Mutating a minibinder against a terminase-related DNA-binding protein

The target was a terminase gpP N-terminus-related DNA-binding protein from Bacillaceae, or possibly one domain of it.

Target sequence: MTHSRQHEIETLLTAMKTTKDKRMYERYQAIYFYLQGYSKKEITTMIGRSEKTIYNYVNAYEEKGLDGLTMGQSPGAPRKLTPEQEQDL

Starting binder sequence: SFLAEIKGMSDEELFARAEEYIEQVKEESSSGSAFRHGGRYHLSAEQYDRILAVLFERFENAAGDPAEREKILERLAALEKMMREAFFQ

Folding the sequences together gives this model.
Amino acid sequence: MTHSRQHEIETLLTAMKTTKDKRMYERYQAIYFYLQGYSKKEITTMIGRSEKTIYNYVNAYEEKGLDGLTMGQSPGAPRKLTPEQEQDL
Amino acid sequence: SFLAEIKGMSDEELFARAEEYIEQVKEESSSGSAFRHGGRYHLSAEQYDRILAVLFERFENAAGDPAEREKILERLAALEKMMREAFFQ
């Protein structure tokens, strides 16, 4: 199974090395360890997030790939605002 | 070779070398004009990656010794936390 997920591991490593966002780095790093076979408990220790948080990252990744990790990324990301909402009165 | 050199080091020496790289990262980001000092070991990012690879190998090889494995895990977790904080300060 390791061979079939090697491309994913390489993708996660690249994402870690290029992100400017510490929270995203932590999410990518969690999946990086997960794909290498470390347990969720070990990953929890490495990242310093709760086991529930690590579980949620893993589930999101398995369901949606990298997109699952970015959907909860930014509390400051624009909500689906129209130009009129950005120009709010 | 560099790899042969670090594989001969103790865990303590490896962690000390990795921490020195992290201090190098902190200095480069905080000073704004840091020069690399010739009085300490100056590591490249590639050499740091090699040191980490050896430390994770030590962690994996400790599978039959739960106390040793837990000790290395806690040290790796601390090191990774230091690196994340230095990289995204």

Every structure and every effect on binding described here was computed, and none was measured.

We began with R69→I and F87→M, both in the binder's fourth helix. This mutant's predicted grip on the target was far looser than before. R69 had formed a salt bridge with the target's E42, which isoleucine cannot do, while F87 had only grazed target T19. The lost charge was one suspect, but the mutant could not be placed reliably on the target. The starting sequence remained our working design.

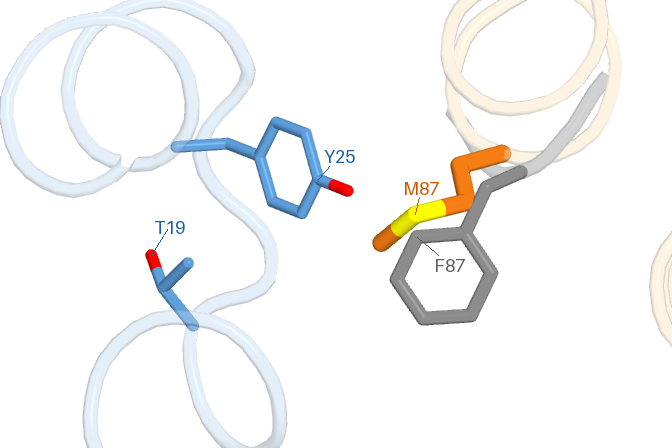
F87→M near target T19 and Y25, with the old side chain in gray, the new one in orange and target residues in blue. Throughout, dashed lines are the polar contacts of just the one model drawn; the discussion ignores those that don't recur across predictions.

Next came F59→D, in the third helix, with R69→A, a pair predicted to be highly unfavorable for binding. F59 had rested against the target's Y38 and E42. No dependable complex emerged, but trading that ring for an acid beside E42, while removing the arginine that paired with it, plausibly introduced repulsion.

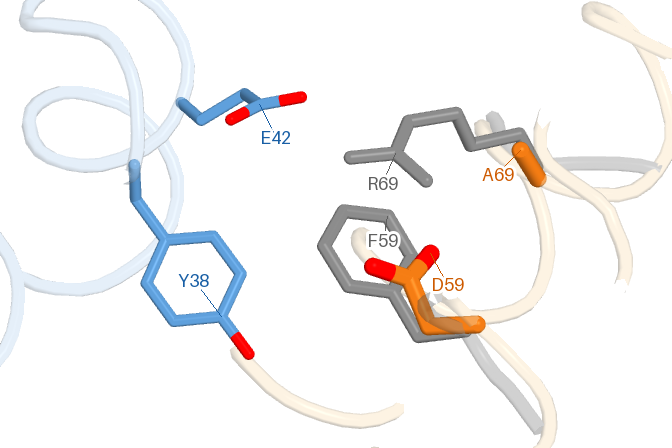
F59→D and R69→A, laid onto the earlier design's pose, with target Y38 and E42.

If D49→H and E80→Y were made, the calculation said, binding would be badly compromised. D49, in the third helix, had made a salt bridge with target K17, and E80, in the fourth, a hydrogen bond with target Q29. Both polar links were put at risk together, and with the mutant's position uncertain, we could not divide the blame.

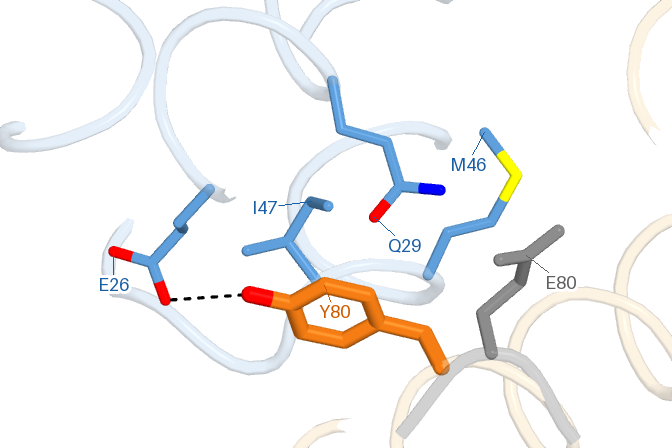
E80→Y with target E26, Q29, M46 and I47.

L73→F and F88→M, within the binder's fourth helix, strongly disfavored binding in the model. L73 had nestled against the target's E42, T45 and M46, where a rigid ring may have been too bulky. F88 had covered the target's stretch from T19 to K22, along with Y25, a broad surface that flexible methionine might cover less well. There was no trustworthy pose in which to check either idea.

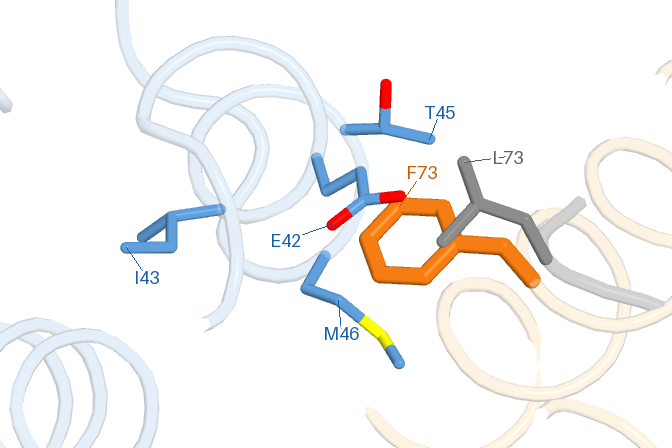
L73→F, laid onto the earlier design's pose, with target E42, I43, T45 and M46.

Now, when it came to L76→A and F88→L, predicted binding got much worse. L76, also in the fourth helix, had leaned on target M46. Both mutations shrank a hydrophobic side chain, so lost nonpolar contact was a reasonable guess, although the binder's placement was again unresolved.

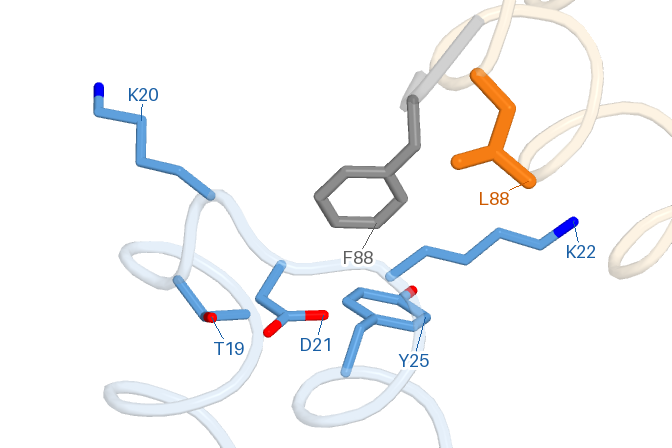
F88→L, laid onto the earlier design's pose, with target T19, K20, D21, K22 and Y25.

With F56→Y in the third helix and R84→M in the fourth, the modelled grip was much weaker. Tyrosine kept the phenylalanine's contacts with target F33 and M46. R84, however, had lain along target Y25 while hydrogen bonding to Q29 and the backbone of M46 and I47. Methionine touched the target's K22, Y25 and E26 but had no way to donate those bonds. That made it the likelier culprit, though it was not tested alone.

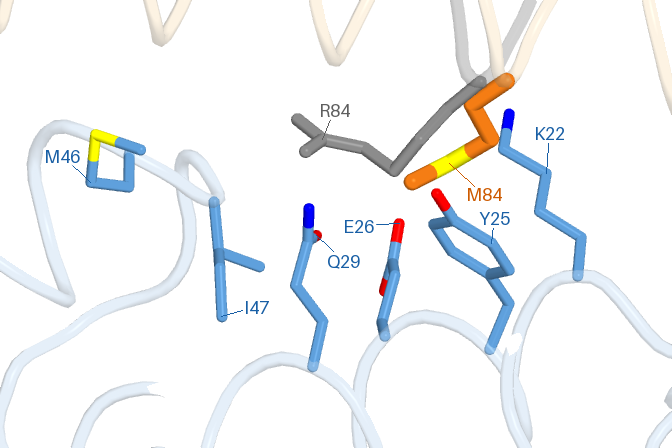
R84→M with target K22, Y25, E26, Q29, M46 and I47.

The combination of F56→H and F59→W was predicted to be favorable. Position 56 left the target's F33 and M46 for Q36 and Y38, and the histidine, a ring with polar nitrogens, hydrogen bonded to Y38. The larger ring of W59 kept contact with target Y38 and E42. Elsewhere, the binder's L73 reached Y38 and its E80 reached F33.

The binder also gave up E60's hydrogen bond to Y38 and R69's salt bridge with E42, so that bridge was evidently dispensable in this setting. A closer fit around the target's Y38 may have outweighed the losses. We carried both mutations into the working design.

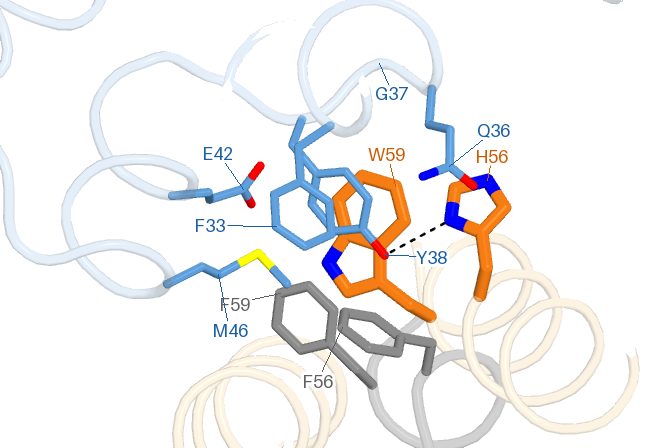
F56→H and F59→W with target F33, Q36, G37, Y38, E42 and M46.

Were D49→W and F88→T added, binding would probably be severely impaired. Tryptophan exchanged the salt bridge with target K17 for contact with target L13, M16 and Y32. Threonine still touched the target's K20, D21, K22 and Y25, but offered much less surface than a phenyl ring. The binder's E46 took over the pairing with K17 and its E80 settled against Q29, while L76 lost target M46. The new contacts apparently did not compensate.

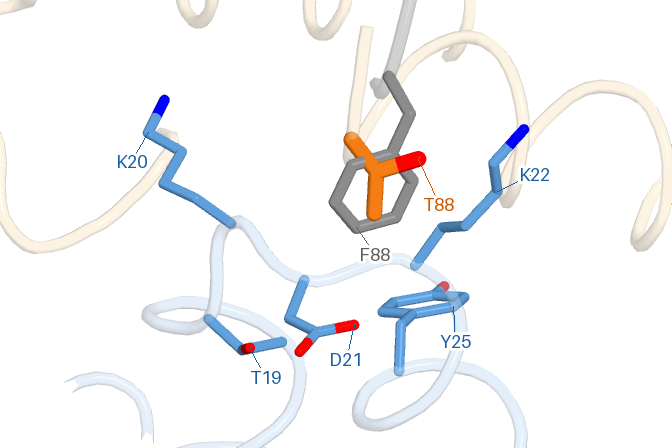
F88→T with target T19, K20, D21, K22 and Y25.

H56→R and L73→R, in the binding region, weighed heavily against predicted binding. Both original residues had touched the target's Y38, with H56 hydrogen bonding to it and L73 also meeting E42, T45 and M46. Long, charged side chains may have been hard to accommodate there, even with an acid nearby, but the model found no convincing arrangement to inspect.

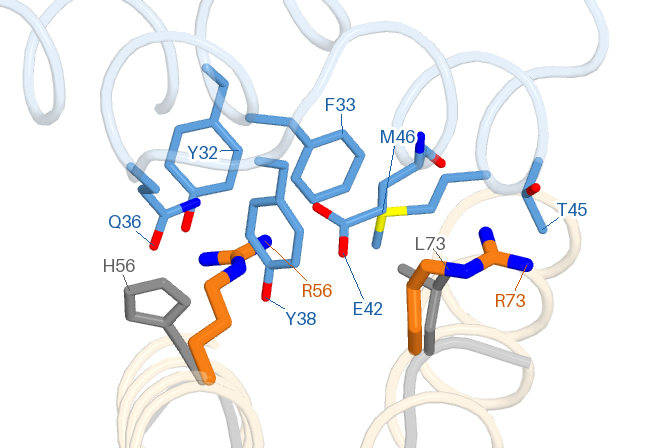
H56→R and L73→R, laid onto the earlier design's pose, with target F33, Q36, Y38, E42, T45 and M46.

As for E80→D and R84→P, computed binding fell sharply. Both original residues had hydrogen bonded to target Q29. Aspartate has a shorter reach than glutamate, and proline both removes arginine's bonding groups and tends to disrupt a helix. Either could explain why the binder no longer had a well-defined place on the target.

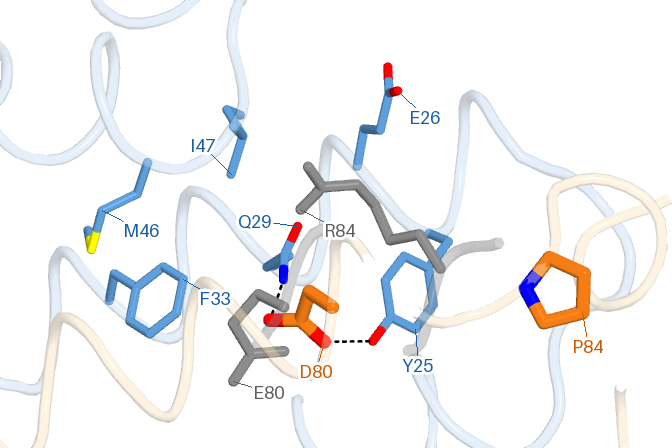
E80→D and R84→P with target Y25, E26, Q29, F33, M46 and I47.

The mutant carrying E60→D and L73→N had a far looser predicted hold. E60, in the third helix, by then only brushed target Q36, whereas L73 sat among the target's Y38, E42, T45 and M46. Putting a polar amide in that largely nonpolar contact seemed the more probable cause, though the modelled complex was too uncertain to show it.

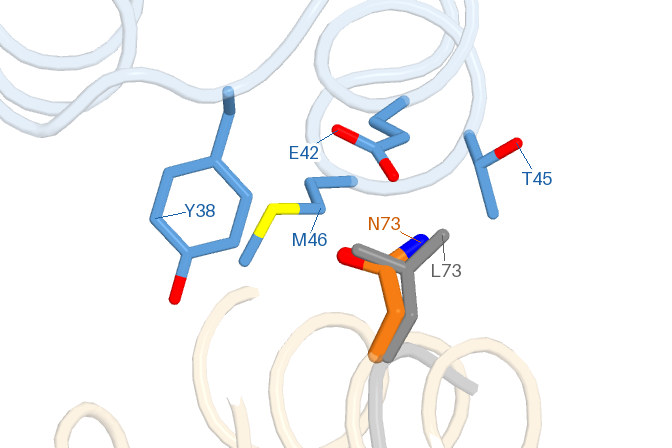
L73→N, laid onto the earlier design's pose, with target Y38, E42, T45 and M46.

H42→D, in a binder loop, together with E80→H, came out favorable in the prediction. Binder position 42 had no lasting contact with the target before or after. H80 kept the glutamate's hydrogen bond to target Q29 and its contact with F33, while L76 slipped off target M46. The contacts alone did not explain the gain. Perhaps a ring that can also hydrogen bond suited the amide of Q29 and the aromatic F33 better, but the loop mutation may have contributed. Both joined the working design.

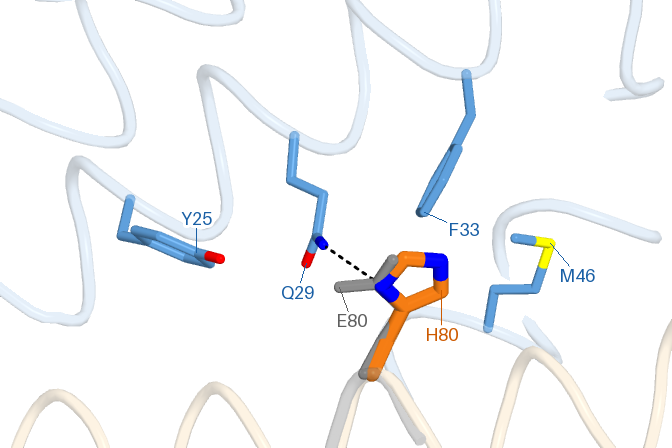
E80→H with target Y25, Q29, F33 and M46.

If we introduced A45→K and L76→R, binding would be expected to suffer greatly. The binder's A45, in the third helix, had made no stable contact, and the lysine just reached target K17. L76 had skimmed target Y38 and M46, and the arginine gained a hydrogen bond to Y38. But K17 lost both its salt bridge with D49 and a contact it had acquired with the binder's F87. Placing one positive charge near another may have unsettled that site.

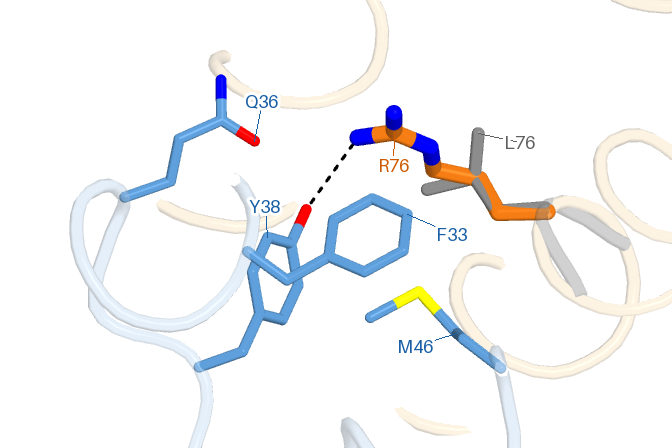
L76→R with target F33, Q36, Y38 and M46.

H80→E and F88→L, along the binder's fourth helix, were computed to disfavor binding markedly. The restored glutamate still bonded to target Q29 and touched F33, and H56 gained contact with F33 as well. Leucine kept the target's K20, K22 and Y25 but no longer reached D21. These small shifts hardly accounted for so large a drop, although it was consistent with a preference for rings at both positions.

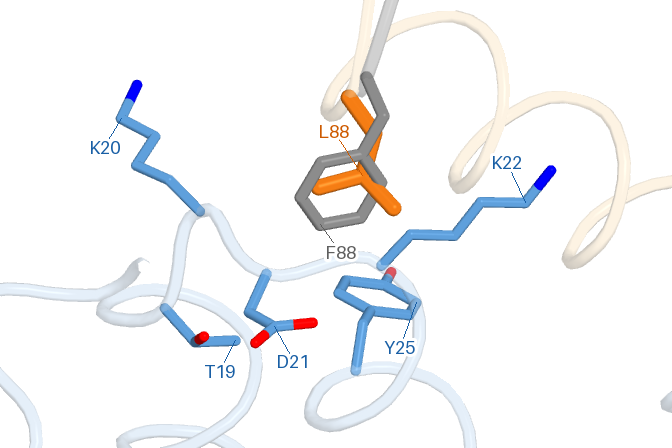
F88→L with target T19, K20, D21, K22 and Y25.

Now, with L73→V and F87→I, predicted binding stayed about where it was. Valine kept the target's Y38, E42 and T45 but lost M46, and isoleucine kept Y25 but lost K17. Meanwhile W59 gained a hydrogen bond to target E42, and L76 moved against Y38. Both replacements were still hydrophobic, and the neighbors may have made up for their smaller size. We kept the working design as it stood.

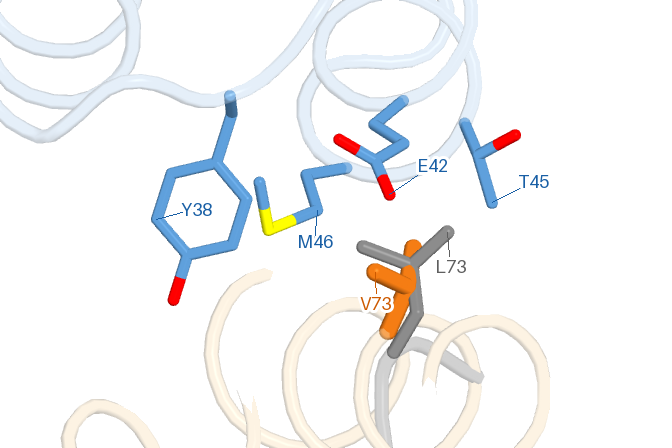
L73→V with target Y38, E42, T45 and M46.

After H80→F and M83→I, the predicted grip was far weaker. Phenylalanine lay against target F33 and M46 but could not hydrogen bond to Q29. Position 83, in the fourth helix, only grazed target Y25 in either form. H56 gained a bond to the backbone of target Q36, and F87 lost K17. The result suggested that a ring at 80 was not enough without the bond to Q29.

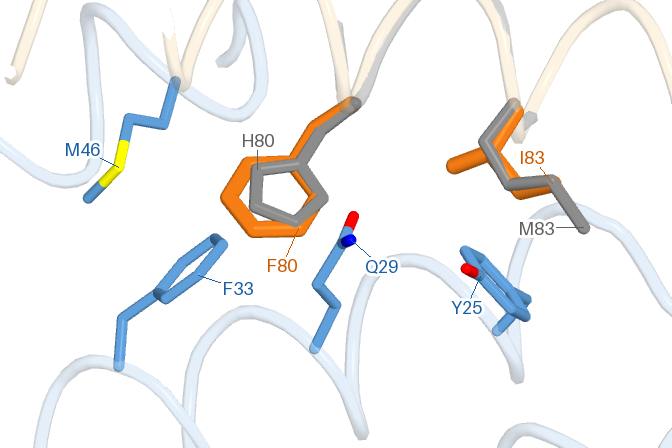
H80→F and M83→I with target Y25, Q29, F33 and M46.

A45→L with L73→G was strongly unfavorable in the calculation. The new leucine at binder position 45 picked up contact with target K17. Glycine, however, gave up the target's Y38, E42 and T45 and scarcely reached M46, and the binder's A77 lost T45 too. Removing the side chain probably left a gap, and glycine may also have loosened the helix.

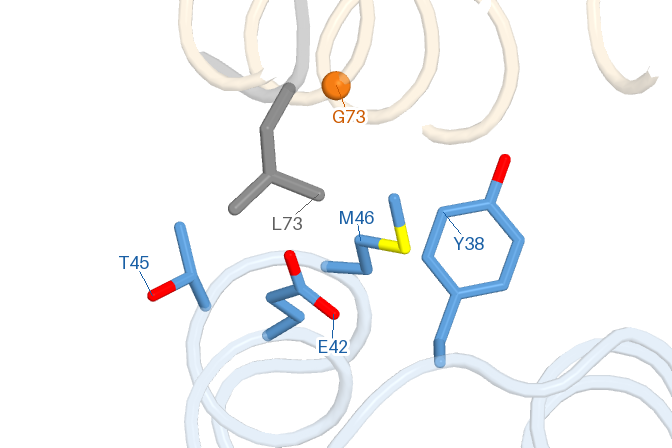
L73→G with target Y38, E42, T45 and M46.

The best design overall therefore carried H42→D, F56→H, F59→W and E80→H. It was predicted to bind far better than the starting design, with a confidently modelled interface.

Final binder sequence: SFLAEIKGMSDEELFARAEEYIEQVKEESSSGSAFRHGGRYDLSAEQYDRILAVLHERWENAAGDPAEREKILERLAALHKMMREAFFQ

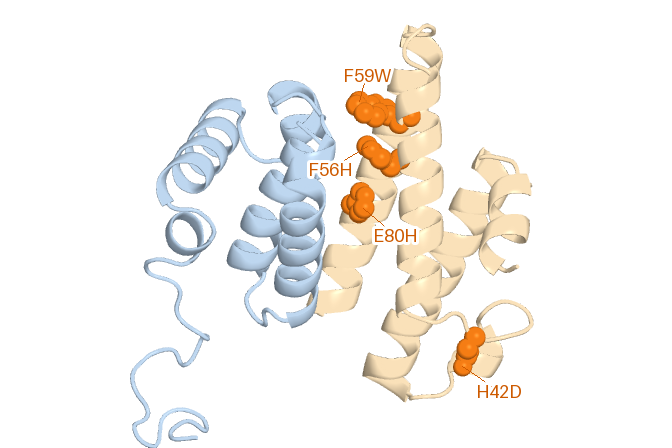
The whole final complex, with the target in pale blue, the binder in pale orange and the side chains that differ from the start as orange spheres.

So what did this target want? The mutations came in pairs, so the preferences at single positions remain inferences. Around the target's Y38, the predictions favored a hydrogen-bonding histidine at binder position 56 and a large aromatic, tryptophan, at 59. Beside target T45 and M46, they favored A77 with a medium-sized hydrophobic residue at 73, where leucine served and valine was tolerated. At the target's Q29, they favored polar partners: histidine at 80, which also met F33, and arginine at 84, which also lay along Y25 and bonded to the backbone of M46. They favored keeping phenylalanine at 88 over the target's K20 to K22 and Y25, and an acid at 49 to pair with K17. At 87, phenylalanine touched K17 and Y25, but isoleucine was also tolerated.

The predictions argued against an aromatic, polar or absent side chain at 73, a smaller or nonaromatic one at 88, and the loss of hydrogen bonding at 80 or 84. They also cautioned against an acid beside the target's E42 or an extra positive charge near its K17. New contacts appeared in several mutants with much weaker predicted binding, so the designs that fared best were those that adjusted the fit while keeping these anchors.